Student: What are the two sequences?

Tutor: The target is a ChrR-like cupin domain-containing protein from Pseudomonadota: MTVYQFDESNIRWHTIEGFDHLSYFIYEVDEINKGVDLLFKFSANQKIALHRHKANYRTLVVQGELRIYRPNGELKEIRPVGSYVATDAGGEPHTEGGGDQDVVVFFSNRNVADVIYEILDDDLQPIATFGLPEFKALLKAQST

The starting design is a 63-residue minibinder: SIERRVRSAVEMMLMVARQSGIDPADYLRRQLDYFERAGGGRSPTRKALIAQLREVIRELEQQ

Backbone model:
């Protein structure tokens, strides 16, 4: 009996310097319909930068489990593999990471007006944003 | 300190621009526009960030 494992052999993971514990692979940036579809991989037992979602999005956990934390570090929620959740923009800030293994999550960002992610410091002050232009440029860089 | 945090934020923004292949001045202008629209005049940190972004953009555009 084999244990389920998401086959990553066709995924070329990329990183952004300064954004620890996170890899990505962008499938699509749709500037006409204002969406971004991508995979994120979050490291086991780690947390990525604190952030707020500024666009509606859907998540599907495809490997591992997604652990979501409040800004104070308290565990808020665990989403096991196969979990699909639809979330509206403007929720509370959070961070997230993998469980005992890396988590892979498919994100479908939709109805993007401007910014998709607002990156926050420990005082909940915005310190950078990612929107459609940034993801379009990252997608272009993936093919080089 | 506020100054250290602002410097670190601007360095992160320049890193994002470099890693993405976006012209740094263009990216910083989008950040500036965003933070100005968000009502960023209330926080000392946000005021300092806005001021630093203007300074760095000016320096980049003089190149």
């Amino acid at each position: 009996m084999t244990v389920y494992q998401f086959d990553e052999s066709n995924i070329r993971w990329h990183t952004i310097e300064g954004f620890d514990h996170l890899s990505y692979f962008i499938y699509e940036v749709d500037e006409i319909n204002k969406g971004v579809d991508l995979l994120f991989k979050f490291s086991a037992n780690q947390k990525i930068a604190l952030h707020r979602h500024k666009a509606n999005y859907r998540t599907l956990v495809v490997q591992g489990e997604l652990r979501i934390y409040r800004p104070n570090g308290e565990l808020k929620e665990i989403r096991p593999v196969g979990s699909y959740v639809a979330t509206d923009a403007g929720g509370e800030p959070h961070t997230e990471g993998g469980g005992d293994q890396d988590v892979v999550v498919f994100f479908s960002n939709r109805n993007v007006a401007d910014v998709i992610y607002e990156i926050l410091d420990d005082d909940l002050q915005p310190i950078a944003t990612f929107g459609l232009p940034e993801f379009k440029a990252l997608l272009k860089a993936q093919s080089t | 300190s506020i100054e250290r945090r602002v410097r670190s934020a601007v360095e992160m923004m320049l890193m994002v621009a470099r890693q993405s292949g976006i012209d740094p001045a263009d990216y910083l202008r989008r950040q500036l526009d965003y933070f100005e629209r968000a009502g960023g005049g209330r926080s000392p940190t946000r005021k300092a960030l806005i001021a630093q972004l203007r300074e760095v953009i000016r320096e980049l555009e003089q190149q």

All structures and outcomes here are computed by a structural model and remain untested by measurement.

Student: What is the site like?

Tutor: The binder's first helix lies across the target's Glu17, Phe19, Ile127 and Phe130, reaching Leu138. Its second helix meets target strand residues Glu118 and Thr129, and Pro133 and Glu134 on a helix. The surface mixes hydrophobic side chains with acidic ones. Each trial is compared with the parent sequence, the best design so far.

Student: The first trial swaps binder Arg4 to Glu. It sits in helix 1, with no lasting target contact. What happens?

Tutor: The design ranks higher, and Glu4 is carried forward. It makes no lasting contact either, so the interface does not explain the gain. Negative charge near a helix's start may stabilize the helix.

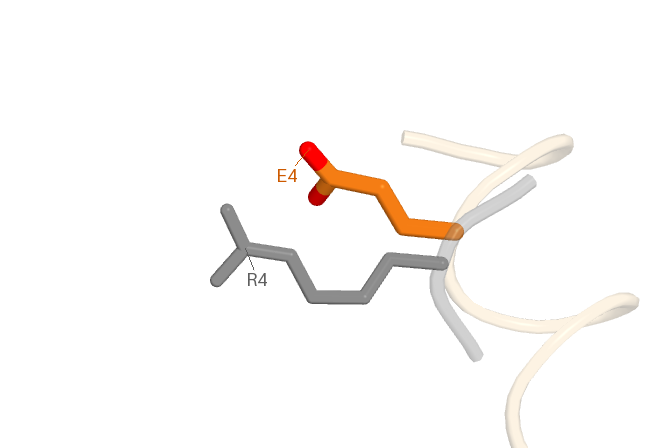
Binder Arg4 to Glu, with the old side chain gray and the new one orange; target residues, blue in these close-ups, are too distant to appear. Throughout, dashed lines are the polar contacts of just the one model drawn; a bond that most other predictions lack is treated as absent in the text.

Student: What about Ser20 to Ala, where helix 1 touches target Leu138?

Tutor: The rank is essentially unchanged, so Ser stays. Ala touches target Ala137 and Leu138, suggesting that the hydroxyl is dispensable.

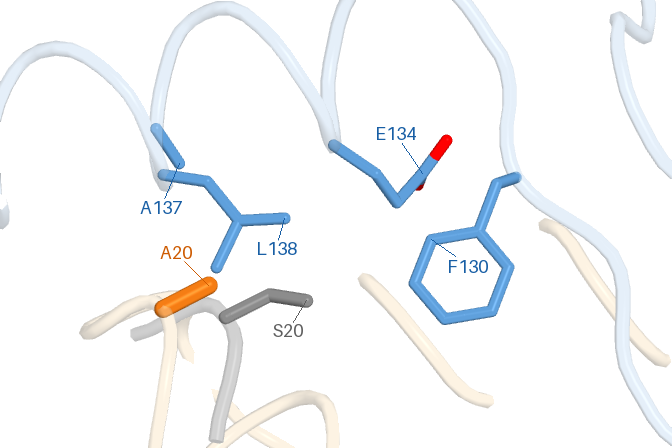
Ser20 to Ala, with target Phe130, Glu134, Ala137 and Leu138.

Student: And Ser20 to Arg, at that same contact with Leu138?

Tutor: It is predicted to bind much more weakly. The binder adopts a different pose, with Arg20 against target Pro133. A long, charged side chain probably cannot fit where Ser and Ala do.

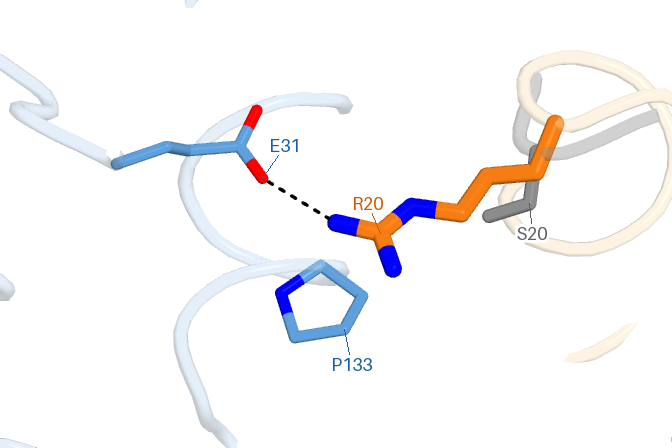
Ser20 to Arg, with the old binder overlaid on the new pose, near target Glu31 and Pro133.

Student: Binder Tyr27, in helix 2, hydrogen-bonds to the backbone of target Thr129 and rests against Glu134. How does Tyr27 to Lys fare?

Tutor: It ranks far lower. Lys keeps the backbone bond and forms a salt bridge with Glu134, while binder Ser20 loses target Leu138. These contacts hardly explain so large a drop, but they show that pairing opposite charges guarantees nothing.

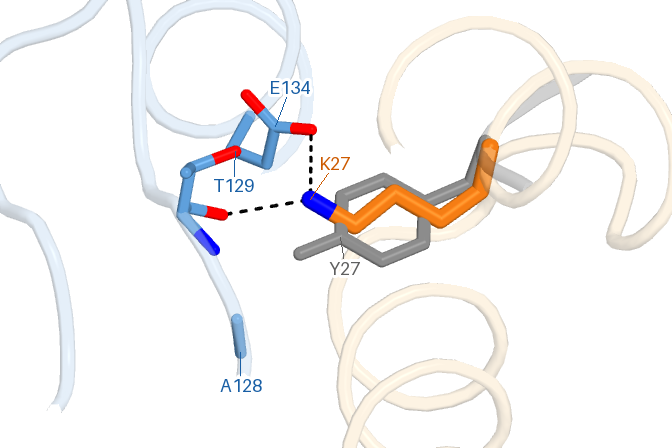
Tyr27 to Lys, with target Ala128, Thr129 and Glu134.

Student: Binder Ile22, in the loop after helix 1, touches target Pro133, Glu134 and Ala137. What does Ile22 to Met do?

Tutor: The modelled interaction gets stronger, and Met22 joins the parent sequence. It keeps Glu134 and Ala137. Binder Gln19 gains a hydrogen bond to the backbone of target Thr15, and Ser20 reaches Ala137, though helix 1 loses some other packing. Flexible, unbranched Met may let this end of the helix settle more comfortably.

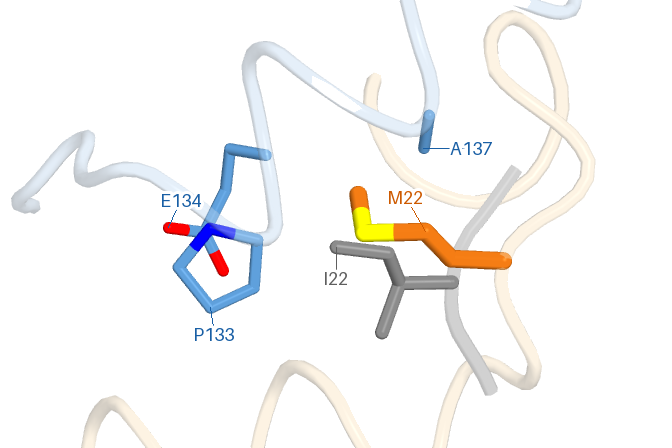
Ile22 to Met, with target Pro133, Glu134 and Ala137.

Student: Binder Leu49, in helix 3, leans on target Ile127. What comes of Leu49 to Ile?

Tutor: Predicted affinity is lower. Ile still touches Ile127, but binder Tyr27 and Gln31 each lose a contact with target Thr129. Branching nearer the backbone may nudge the neighbouring helix.

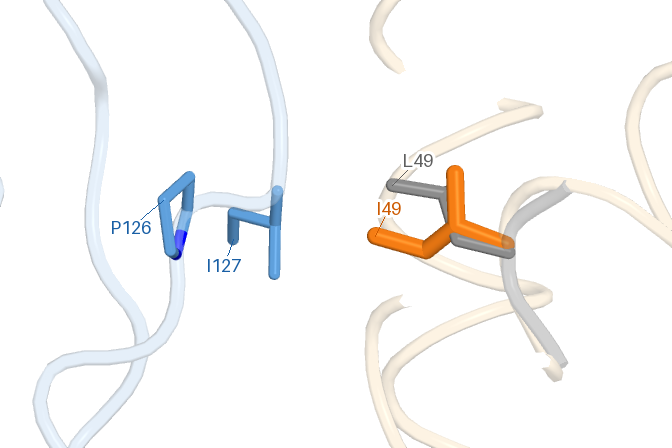
Leu49 to Ile, with target Pro126 and Ile127.

Student: Binder Met22 lies against target Glu134 and Ala137. Suppose we swap Met22 to Phe?

Tutor: That is far inferior by the score. Phe keeps both and adds Pro133, but binder Ser20 loses target Ala137 and Leu138, and Met13 loses Ala128. The rigid ring may prop helix 1 away from the surface.

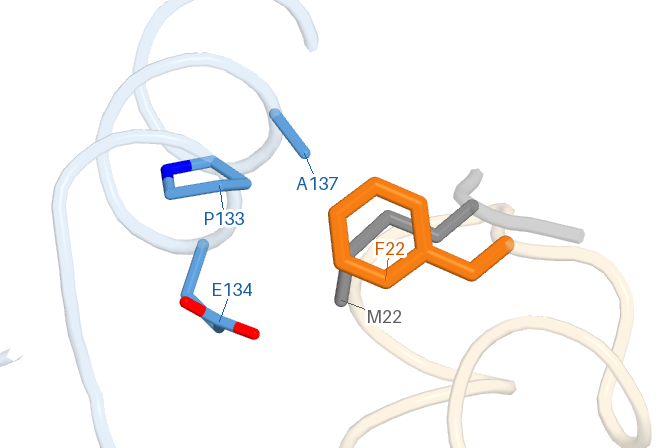
Met22 to Phe, with target Pro133, Glu134 and Ala137.

Student: The next trial pairs Met12 to Asn with Tyr27 to Glu. Binder Met12 touches target Phe19, and Tyr27 has its Thr129 backbone bond and Glu134 contact. What is the result?

Tutor: The pair is predicted to bind more tightly, and both swaps enter the parent sequence. Asn12 only grazes target Gly18. Glu27 gives up the backbone bond and lies against Glu134 despite their like charges, while binder Arg5 gains packing with target Asp121. The contacts offer no clear explanation, and neither swap can take the credit alone.

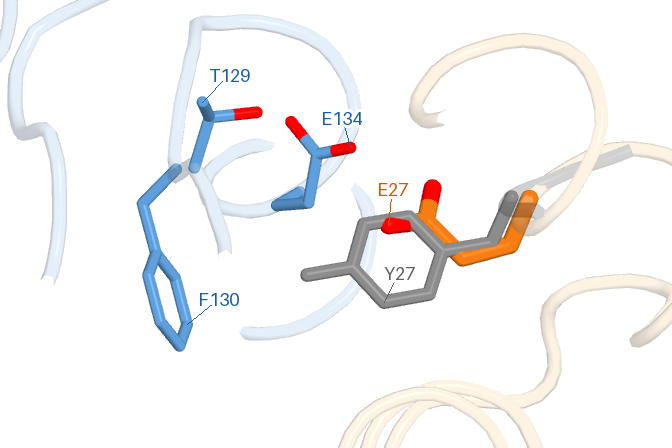
Tyr27 to Glu, with target Thr129, Phe130 and Glu134.

Student: How about Glu3 to Arg together with Arg7 to Asp? Both are helix 1 positions without a stable target contact.

Tutor: The design ranks about level, and neither swap is kept. The new side chains do not engage the target either.

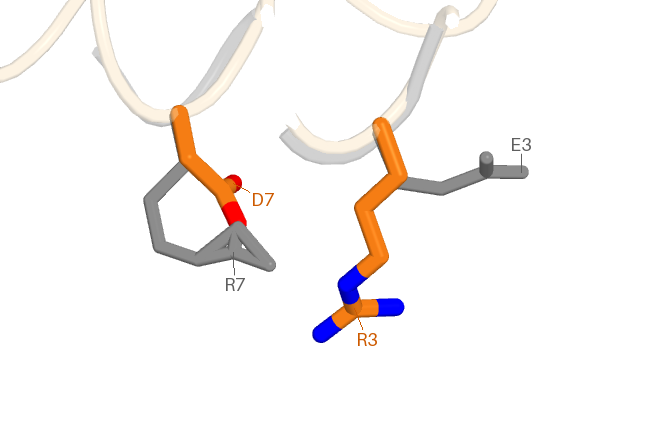
Glu3 to Arg and Arg7 to Asp, with no target residue close enough to show.

Student: And Glu3 to Arg alone, at that same free position?

Tutor: Predicted affinity again holds steady. Arg3 finds no partner, so the paired result is unlikely to hide large opposing effects.

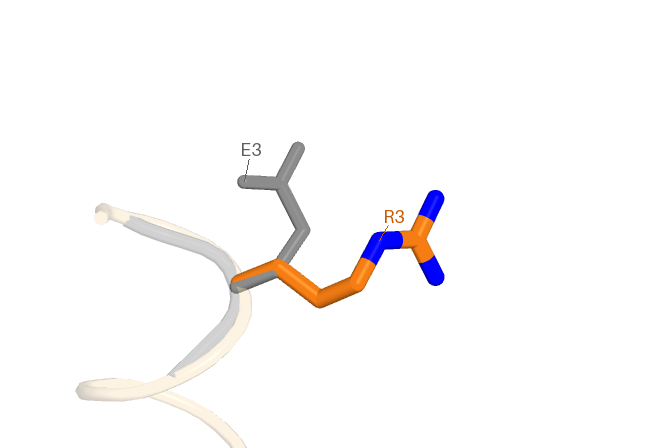
Glu3 to Arg, with no target residue within view.

Student: Binder Tyr34, in helix 2, contacts target Asp114, Val115, Glu118 and Thr129, and hydrogen-bonds to Glu118. What follows from Tyr34 to Leu?

Tutor: The modelled interaction gets much weaker. Leu keeps only Asp114 and Val115, and new hydrogen bonds from binder Arg30 and Gln31 do not compensate. The site probably needs both the ring's reach and its hydroxyl, though this swap cannot separate them.

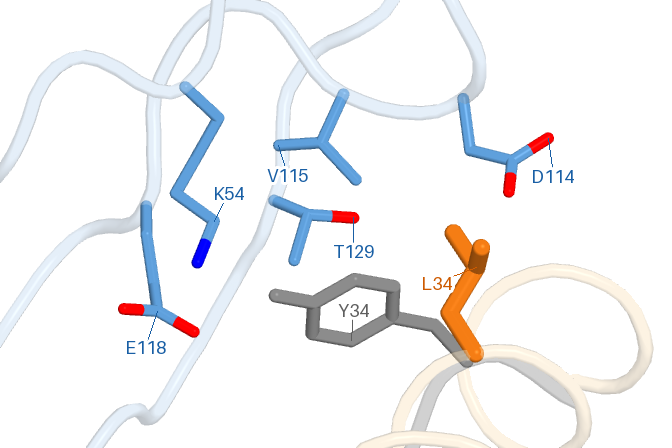
Tyr34 to Leu, with target Lys54, Asp114, Val115, Glu118 and Thr129.

Student: Binder Ser20 now touches both target Ala137 and Leu138. How does Ser20 to Ala do in this parent sequence?

Tutor: It is comparable by the score, and Ser remains. Ala makes the same contacts, which fits small size mattering more than polarity.

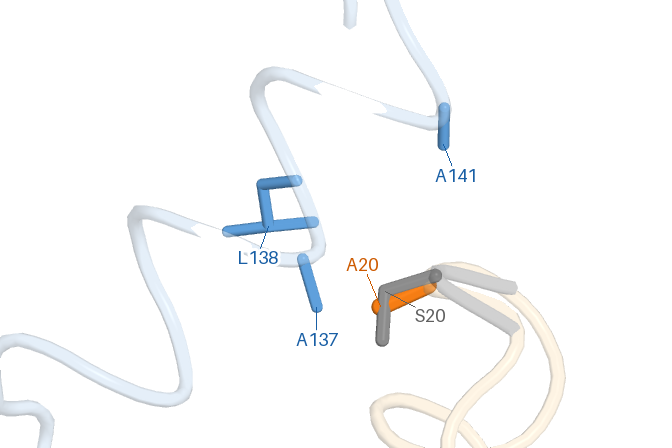
Ser20 to Ala, with target Ala137, Leu138 and Ala141.

Student: Binder Gln19, in helix 1, hydrogen-bonds to the backbone of target Thr15 and Glu17. What about Gln19 to Leu?

Tutor: Predicted affinity is far lower. The pose shifts, placing Leu19 against target Ala137 and Ala141 with a backbone hydrogen bond to Lys140. Binder Arg5 loses its salt bridges to target Asp121 and Asp123. Leu cannot reproduce the amide's bonds, which likely hold the helix in register.

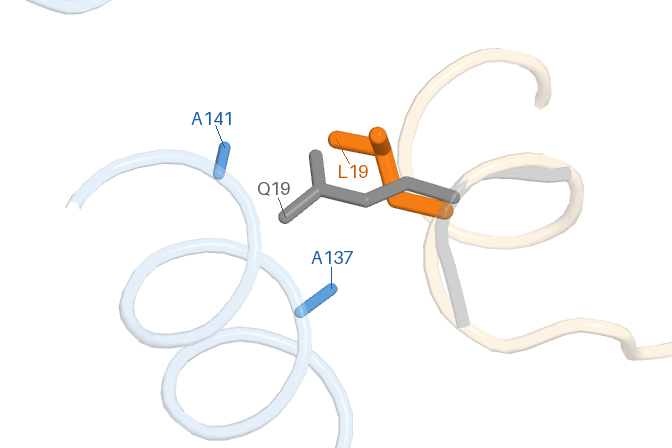
Gln19 to Leu, with the old binder overlaid on the new pose, near target Ala137 and Ala141.

Student: Binder Glu27 sits against target Glu134. What happens with Glu27 to Asp?

Tutor: It ranks lower. Asp remains near the like charge but loses the packing, and binder Arg5 stops packing against target Asp121. The shorter chain may keep the repulsion without the useful contact. Length cannot be everything, though, given Lys.

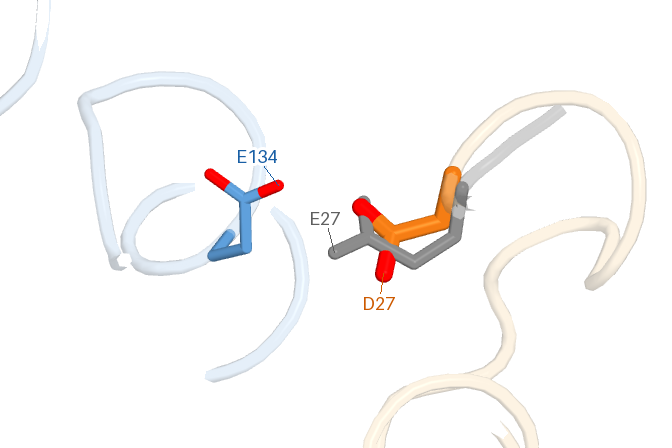
Glu27 to Asp, with target Glu134.

Student: Binder Gly40, in the loop after helix 2, just brushes target Gln125. What does Gly40 to Ser give?

Tutor: The rank hardly moves, so Gly stays. Ser makes no lasting target contact.

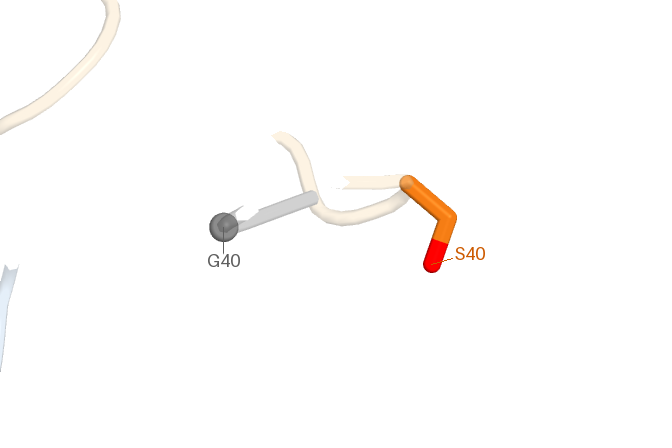
Gly40 to Ser, with the old binder overlaid on the new pose and no target residue near enough to show.

Student: And Gly40 to Thr, at that same faint contact?

Tutor: The modelled interaction is much the same, and the swap is not kept. Thr only skims target Pro126, so this position seems peripheral.

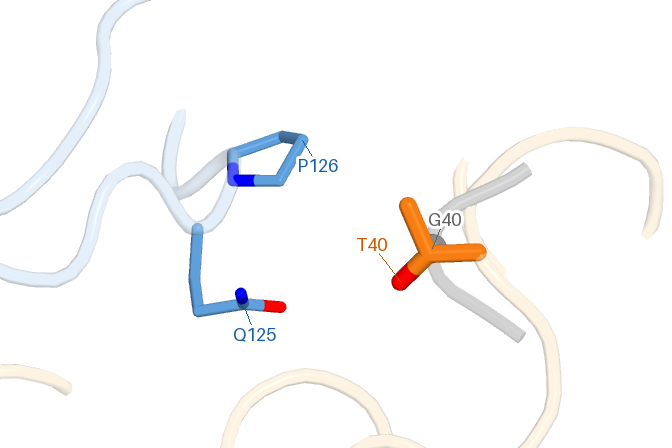
Gly40 to Thr, with target Gln125 and Pro126.

Student: Back at binder Gln19, with its bonds to the Thr15 and Glu17 backbone, how does Gln19 to Met fare?

Tutor: It is predicted to bind far more weakly. As with Leu, the pose shifts and the residue moves to target Ala137, Lys140 and Ala141. Met resembles Gln in length and flexibility, so the missing amide is the likely cause.

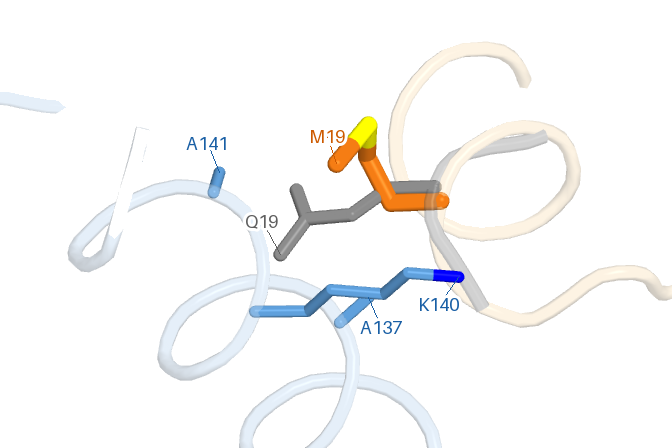
Gln19 to Met, with the old binder overlaid on the new pose, near target Ala137, Lys140 and Ala141.

Student: What about Met22 to Phe with Glu27 to Tyr? Both old residues touch target Glu134, and Met22 also touches Ala137.

Tutor: The combination is inferior by the score. Phe keeps Met's contacts and Tyr restores the Thr129 backbone bond, while binder Arg5 loses its packing with target Asp121. Phe22 is suspect from its earlier trial, but the two swaps cannot be separated here.

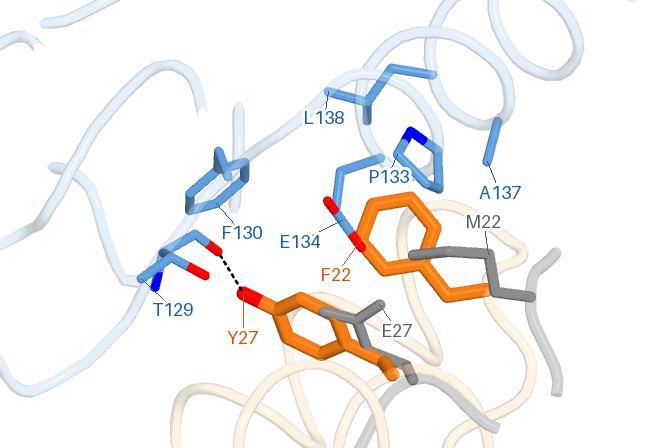
Met22 to Phe and Glu27 to Tyr, with target Thr129, Phe130, Pro133, Glu134, Ala137 and Leu138.

Student: And Met15 to Ala with Asp23 to Asn? Binder Met15, in helix 1, touches target Glu17, while loop residue Asp23 has no regular partner.

Tutor: Predicted affinity is about the same, so neither is adopted. Ala15 still touches Glu17 and Asn23 stays free, suggesting that Met's long side chain adds little.

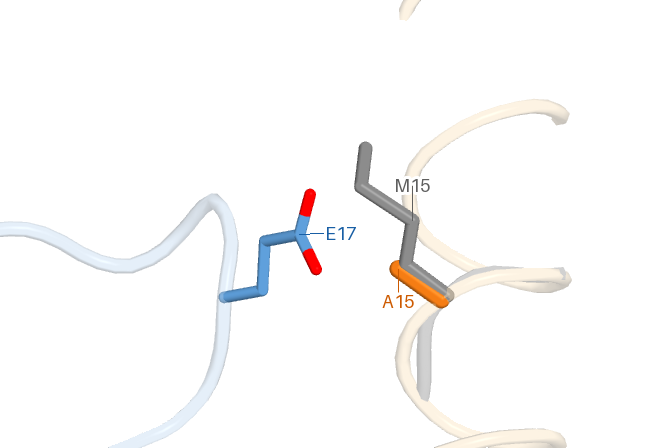
Met15 to Ala, with target Glu17.

Student: Which design is best overall?

Tutor: The one carrying Arg4 to Glu, Met12 to Asn, Ile22 to Met and Tyr27 to Glu. It ranks far higher than the start, and its interface is predicted with confidence: SIEERVRSAVENMLMVARQSGMDPADELRRQLDYFERAGGGRSPTRKALIAQLREVIRELEQQ

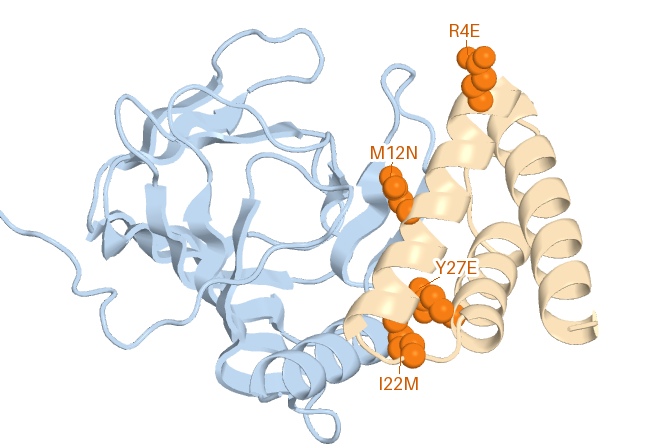
The final complex, with the target pale blue, the binder pale orange and side chains that differ from the start as orange spheres.

Student: So what does this target want from a binder?

Tutor: The predictions favor an amide at binder position 19 for the backbone of target Thr15 and Glu17, and Tyr34 reaching target Glu118 and Thr129. They favor a small residue at 20, flexible Met at 22 and Leu at 49. Glu27 does well alongside Asn12, and Glu4 helps without direct contact, while positions 3 and 40 look tolerant.

Other binder contacts are present but never varied. Arg5, Arg30 and Arg37 pair with target acids, Gln31 bonds to Thr129, and Ala9, Met13, Val16 and Phe35 cover the stretch from Pro126 to Phe130.

The predictions argue against Leu or Met at 19, Arg at 20, Phe at 22, Lys or Asp at 27, Leu at 34 and Ile at 49. They do not favor a new salt bridge or extra packing that comes at the cost of contacts elsewhere.